# Fitting a minibinder to a helix-turn-helix protein

A histidine sits near the start of a helix in the target, a helix-turn-helix (HTH) DNA-binding protein. Just before it comes a positively charged stretch, and just after it a run of mostly hydrophobic side chains. This was the site for a 69-residue minibinder.

Target sequence: MAGVRLKSHARIVITAVMEQEGWSQARVAANARCSKAFVGHLISGRRDSCTPELAARIARSLGVSPRVLFAASVSSDR

Starting binder: MSPREEDFREFEELIRDILERASGQGNERAKEFLRRFRADPAEFARGLTLREVMILVAIYLELQRQAQQ

A model of the two together, with the target as the first chain:
Amino acid sequence: MAGVRLKSHARIVITAVMEQEGWSQARVAANARCSKAFVGHLISGRRDSCTPELAARIARSLGVSPRVLFAASVSSDR
Amino acid sequence: MSPREEDFREFEELIRDILERASGQGNERAKEFLRRFRADPAEFARGLTLREVMILVAIYLELQRQAQQ
Repeated sequence: MAGVRLKSHARIVITAVMEQEGWSQARVAANARCSKAFVGHLISGRRDSCTPELAARIARSLGVSPRVLFAASVSSDR
Repeated sequence: MSPREEDFREFEELIRDILERASGQGNERAKEFLRRFRADPAEFARGLTLREVMILVAIYLELQRQAQQ
């Protein structure tokens, strides 16, 4: 299954949204329906990929377009 | 070009689009940021502080709300 990767600048964007809105990692995870640990791993850099469906939920929970945060990992598509 | 360089170039393009649109609507902070951005786009993007990114995010979110109305 093809996944998506977190863009180089996405971690600071995620951090900035959370700081501005006062959102915890737990709240972001709850809205995106994933574990708090997963959100923490994305922010820390331990994880940089996930399914497109989860990426969309994370981006929506942050109020940004998925393309702001994620790019296709490897694609044979154009 | 490497994937990281493509990411950064896309980030610069996103910044430009956000700032140009908000400047056109009269946002004074966006106009100031746009002047700095245009002088050296890569330096602007690389030198962003967290506070500056928070300002850009706030501008972006406002533009998104307007686009959905």

Every structure and every verdict on binding here came from computation, with nothing measured in an experiment.

In the starting model, the binder used two helices. On helix 1, Asp7 and Glu10 formed salt bridges with target Arg5 and Lys7, Phe11 lay against target His9, and Leu14 met target Val68. On helix 4, Leu50, Val53, Met54 and Val57 lined the target helix from Ile12 to Gln20, while Tyr60 reached target Val64 and Ser65.

At each step, a script mutated the working design, meaning the best binder so far. All mutations refer to the binder.

## 1. Phe11Met and Val53Arg

Phe11Met with Val53Arg made predicted binding much weaker, leaving no reliable bound structure. Val53 had nestled among target Ile12, Val13 and Ala16, probably a poor home for a long, charged arginine. Methionine also removed the ring beside target His9, so either mutation could have been responsible.

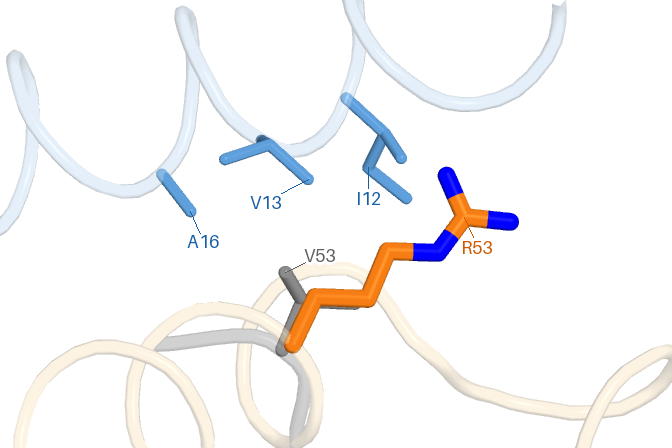
Val53Arg overlaid on the earlier pose near target Ile12, Val13 and Ala16, with the old side chain gray, the new one orange and target residues blue. These views use one predicted model apiece and draw its polar contacts as dashes; the text follows the consensus of the predictions, so the two can differ.

## 2. Asp7Ile, Glu10Lys, Phe11Glu and Leu48Val

The calculation strongly disfavored this set and could not place the binder with confidence. Isoleucine could not keep Asp7's salt bridge to target Arg5, and Lys10 put a like charge where target Lys7 had met an acid. Both were plausible costs, as was losing the Phe11 ring. Leu48, in a loop, had only grazed target Ile12.

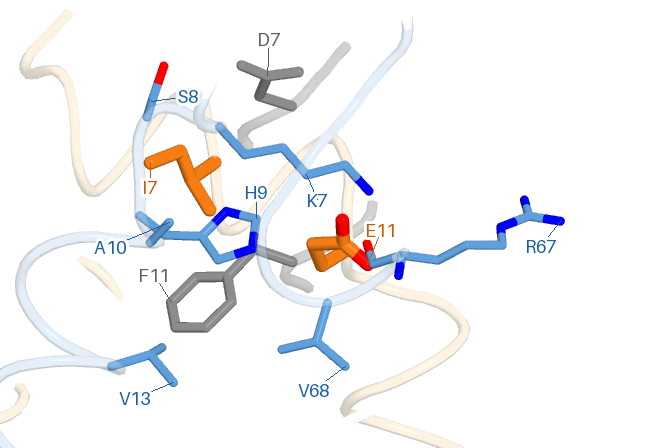
Asp7Ile and Phe11Glu on the earlier pose, with target residues including Lys7, Ser8 and His9.

## 3. Glu10His, Phe11Tyr, Leu50Glu and Val53Leu

With these four mutations the modelled interface deteriorated sharply, and no dependable pose remained. Tyrosine kept a ring at position 11 and leucine kept position 53 hydrophobic. The harsher changes were probably removing the acid paired with target Lys7 and putting a charge where Leu50 had covered target Thr15 and Ala16.

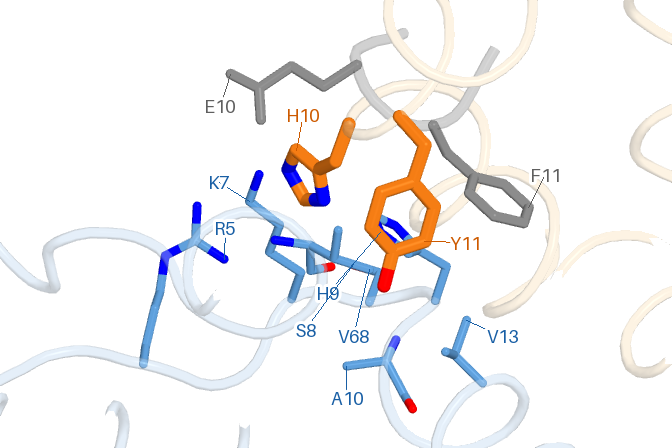
Phe11Tyr and Glu10His on the earlier pose, with target residues including Lys7, His9 and Val13.

## 4. Glu10Tyr, Phe11Asn, Val53Leu and Met54Asn

This combination brought a large predicted loss and an uncertain binding mode. Small, polar asparagines replaced Phe11, beside target His9, and Met54, which had stretched across target Ala16, Glu19 and Gln20. That likely thinned the packing of both binder helices, while Tyr10 gave up the charge facing target Lys7.

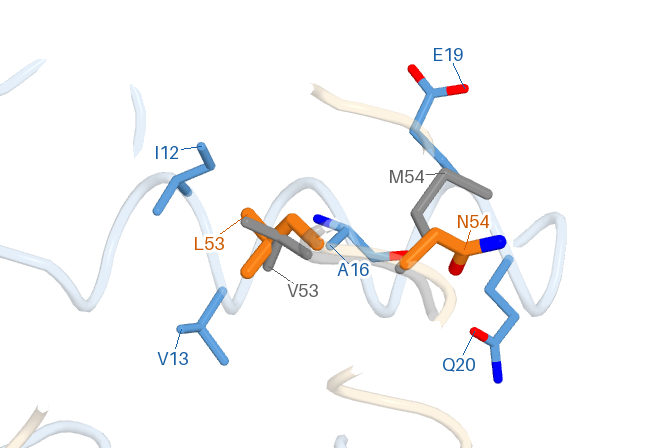
Val53Leu and Met54Asn on the earlier pose, with target Ile12, Val13, Ala16, Glu19 and Gln20.

## 5. Pro3Glu, Phe11Met, Leu14Tyr and Met54Gln

The modelled interaction became far weaker, with no trustworthy geometry to inspect. Glutamine has roughly methionine's reach, but its polar tip may have suited target Ala16 less well. Tyrosine added bulk where Leu14 had met target Val68, and the Phe11 ring was gone again. Pro3 had made only glancing contact with target Arg5.

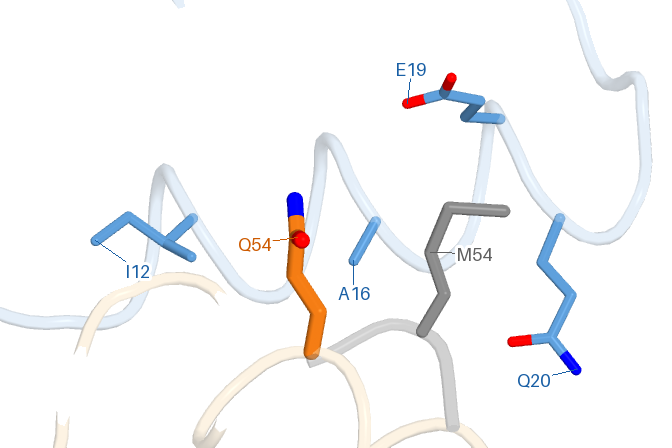
Met54Gln with target Ile12, Ala16, Glu19 and Gln20.

## 6. Asp7Ala and Leu50Arg

Predicted binding was much weaker after Asp7Ala and Leu50Arg, and the binder's position became uncertain. Besides pairing with target Arg5, Asp7 had hydrogen-bonded to both the backbone and side chain of target Ser8. Alanine's methyl group can do none of this. Arginine also brought a charge to the contact with target Thr15 and Ala16, so the costs could not be separated.

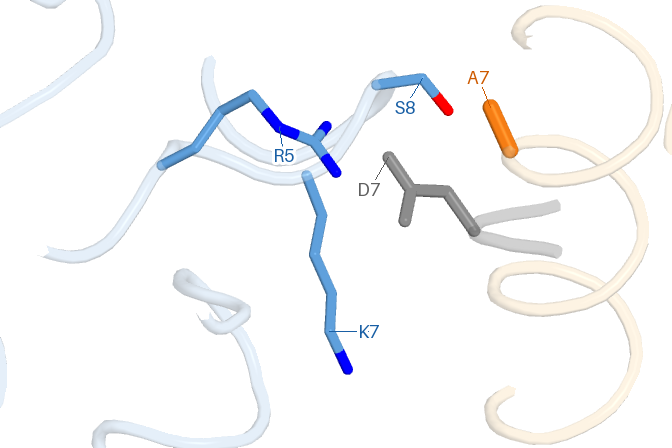
Asp7Ala with target Arg5, Lys7 and Ser8.

## 7. Glu52Asp

Glu52Asp alone caused a large predicted loss, with no convincing complex. The contacts did not explain this, since Glu52 had no consistent partner on the target. Aspartate keeps the charge but is less comfortable in helices, so it may have unsettled binder helix 4.

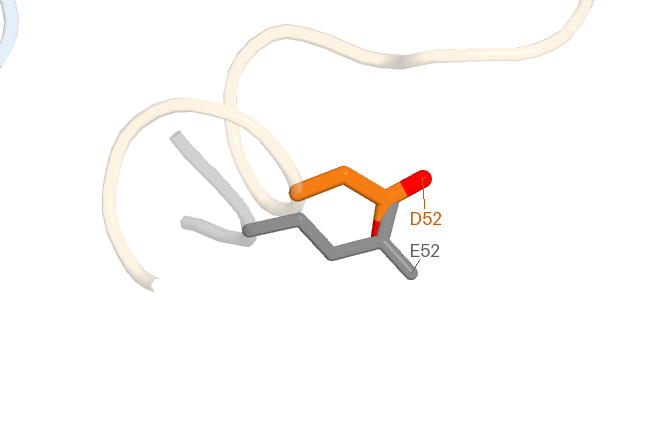
Glu52Asp, with no target residue close enough to draw.

## 8. Arg4Lys, Asp7His, Phe11Lys and Leu50Glu

These mutations were heavily disfavored by the calculation, which found no secure placement. Arg4 had merely brushed target Ser8, but the other three had made substantial contacts. Removing the Asp7 acid and adding Lys11 made helix 1 more positive, probably a poor match for target Arg5 and Lys7. Glu50 again put a charge at a packing position.

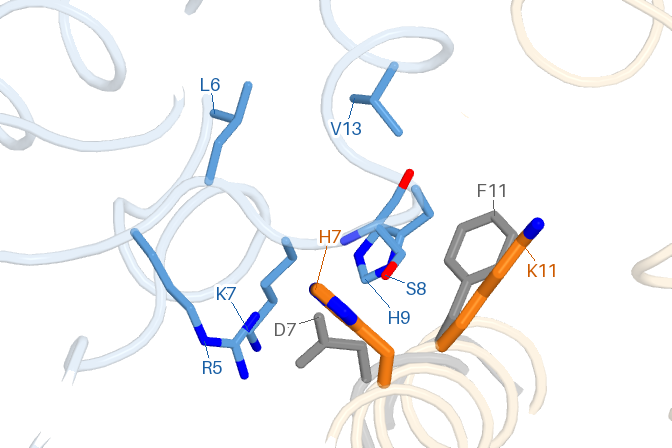
Asp7His and Phe11Lys on the earlier pose, with target residues including Arg5, Lys7, Ser8 and His9.

## 9. Asp7Arg, Leu48Ala, Val53Ile and Val57Ile

The modelled interface deteriorated badly here, so the starting sequence remained the working design. Without a reliable pose, one likely cause was repulsion between the new Arg7 and target Arg5. The isoleucines may also have crowded the target helix around Val13 and Val17, while Ala48 shortened a marginal contact residue.

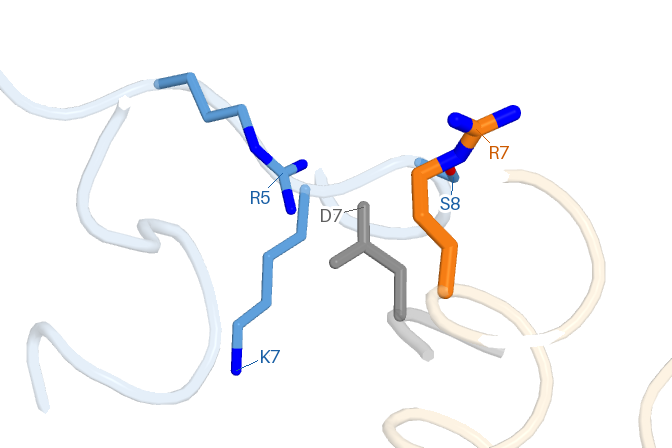
Asp7Arg on the earlier pose, with target Arg5, Lys7 and Ser8.

## 10. Phe8Leu and Phe11Trp

Phe8Leu with Phe11Trp made predicted binding stronger, and both entered the working design. Trp11 kept the contact with target His9 and extended it to Val13, suggesting that its larger ring system covered more hydrophobic surface. Position 8 had no lasting target contact before or after. Tryptophan was therefore the likelier contributor, although the pair was only introduced together.

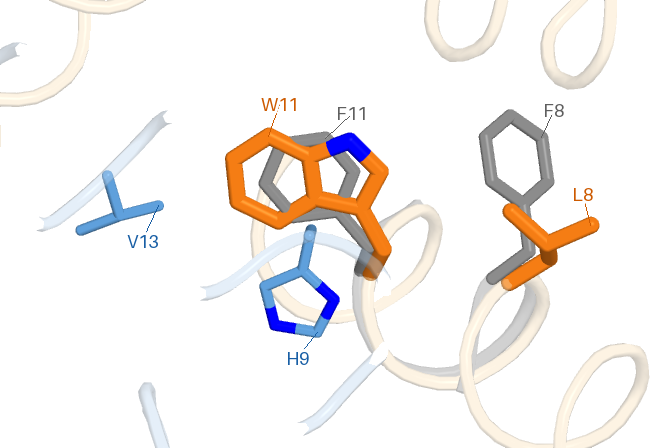
Phe11Trp and Phe8Leu with target His9 and Val13.

## 11. Arg4His, Glu10Gln, Met54Phe and Leu61Gln

A large predicted loss followed these mutations, and the complex was poorly defined. Neutral Gln10 could not form a salt bridge with target Lys7, and a rigid phenylalanine may not have fitted where flexible Met54 had lain. Arg4 had been only lightly engaged, as had Leu61, near target Glu21 and Gly63.

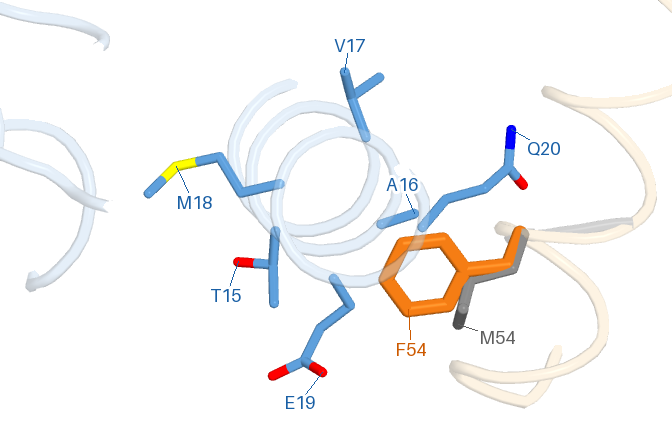
Met54Phe on the earlier pose, with target residues including Ala16, Glu19 and Gln20.

## 12. Asp7Asn and Val57Phe

Asp7Asn and Val57Phe left the modelled interaction much weaker and its geometry unresolved. Asparagine resembles aspartate in shape but lacks the charge that complemented target Arg5. Phenylalanine may have been too bulky for Val57's place against target Val17. Either could have accounted for the result.

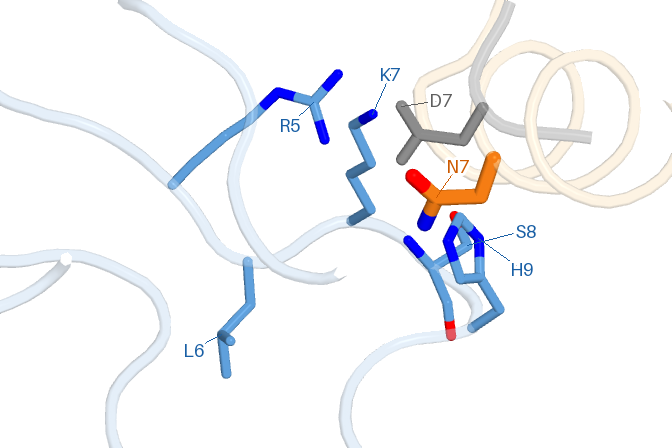
Asp7Asn on the earlier pose, with target residues including Arg5, Lys7 and Ser8.

## 13. Pro3Glu, Arg4Glu, Trp11Phe and Ala22Gly

The calculation disfavored this variant by a wide margin and gave no credible pose. Returning to Phe11 presumably gave up the reach to target Val13, but the starting design had docked with phenylalanine, so that seemed an incomplete explanation. Ala22 had no regular target contact, though glycine there may have loosened helix 1. Pro3 and Arg4 had only skimmed target Arg5 and Ser8.

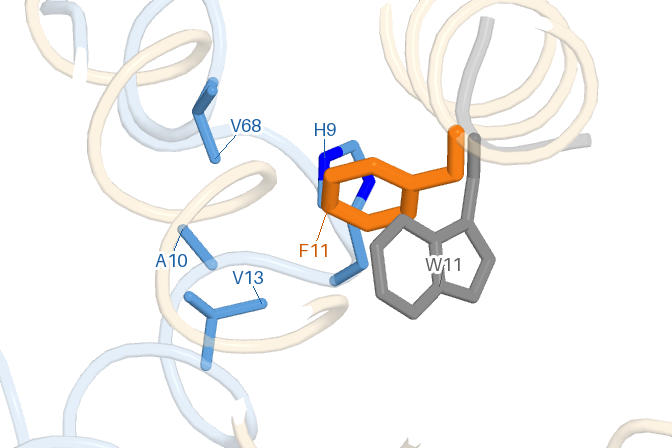
Trp11Phe on the earlier pose, with target His9, Ala10, Val13 and Val68.

## 14. Leu61Lys

Leu61Lys improved the modelled interface and was carried forward. Leucine had scarcely reached target Glu21 and Gly63. Lysine formed a salt bridge with target Glu21, hydrogen-bonded to the backbone of target Leu62 and rested against Gly63. A long side chain with a positive tip apparently suited this polar edge of the site.

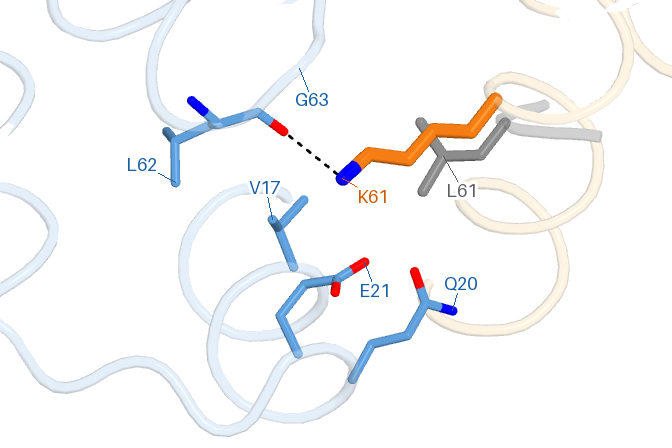
Leu61Lys with target Val17, Gln20, Glu21, Leu62 and Gly63.

## 15. Trp11His

On its own, Trp11His made predicted binding far weaker, and the binder no longer docked reliably. Tryptophan had spanned target His9 and Val13. Histidine is aromatic too, but smaller and more polar, which suggested that this position needed a broad hydrophobic face.

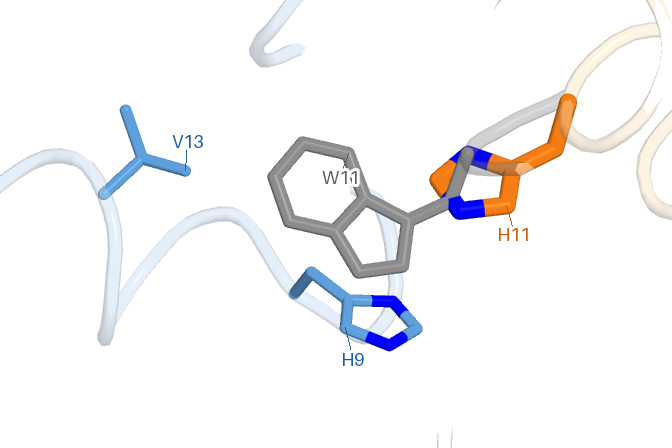
Trp11His with target His9 and Val13.

## 16. Met1Pro, Glu10Asp, Thr49Ser and Ala58Arg

Together these mutations gave a predicted gain, and all four joined the working design. Asp10 preserved the salt bridge to target Lys7. Like their predecessors, Ser49 and Arg58 only brushed target Ile12 and Gln20, respectively, and Pro1 had no persistent contact. The contacts thus offered no explanation, and no single mutation could take the credit.

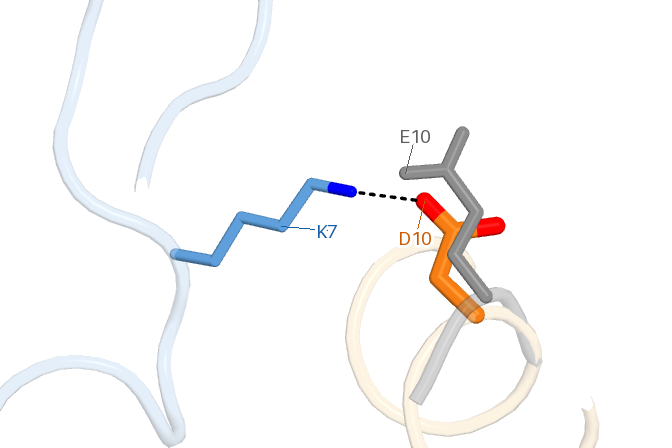
Glu10Asp with target Lys7.

## 17. Arg4Glu and Ala39Arg

Predicted binding was essentially unchanged by Arg4Glu and Ala39Arg, and neither was kept. Position 4 grazed target Ser8 with either charge, while position 39, on helix 2, had no steady partner on the target. Their peripheral locations probably made the changes easy to tolerate.

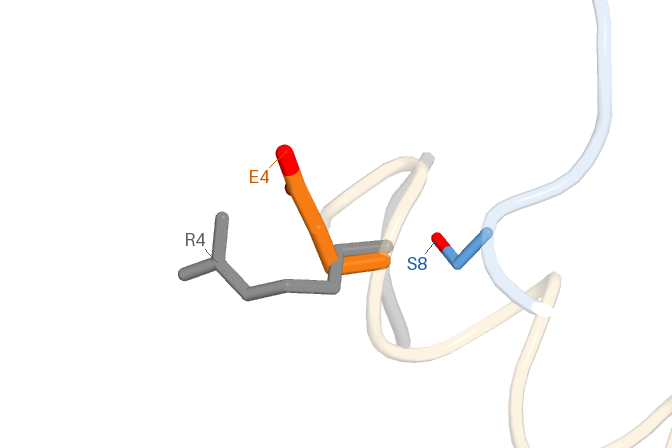
Arg4Glu with target Ser8.

## The resulting design

The best design was the one from step 16, carrying Met1Pro, Phe8Leu, Glu10Asp, Phe11Trp, Thr49Ser, Ala58Arg and Leu61Lys. Its predicted binding was far stronger than the starting binder's, and its interface was modelled with confidence.

Final binder: PSPREEDLRDWEELIRDILERASGQGNERAKEFLRRFRADPAEFARGLSLREVMILVRIYKELQRQAQQ

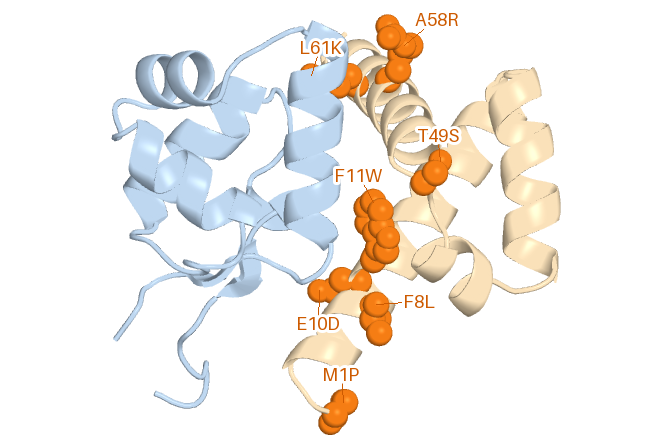
The final complex, with the target pale blue, the binder pale orange and side chains that differ from the start as orange spheres.

## What this target wants from a binder

On binder helix 1, the predictions favored acids facing the target's basic stretch: Asp7 for target Arg5 and Ser8, and aspartate or glutamate at position 10 for target Lys7. They also favored a large hydrophobic ring at position 11, where tryptophan covered target His9 and Val13. Nearby, Leu14 met target Val68.

On helix 4, the favored design kept Leu50, Val53, Met54 and Val57 as a hydrophobic strip along the target helix. Tyr60 lay against target Val64 and Val68 and hydrogen-bonded to the Ser65 backbone. Lysine was favored at position 61, where it retained its contacts with target Leu62 and Gly63 in the final model, though the Glu21 salt bridge did not reappear.

The calculation disfavored variants that removed either helix 1 acid or put polar, charged or bulkier residues into the strip, although those mutations always came with others. The clearest changes to avoid were Trp11His and Glu52Asp, each a large predicted loss by itself. The latter showed that even a conservative swap outside the contact surface could undo a modelled interface.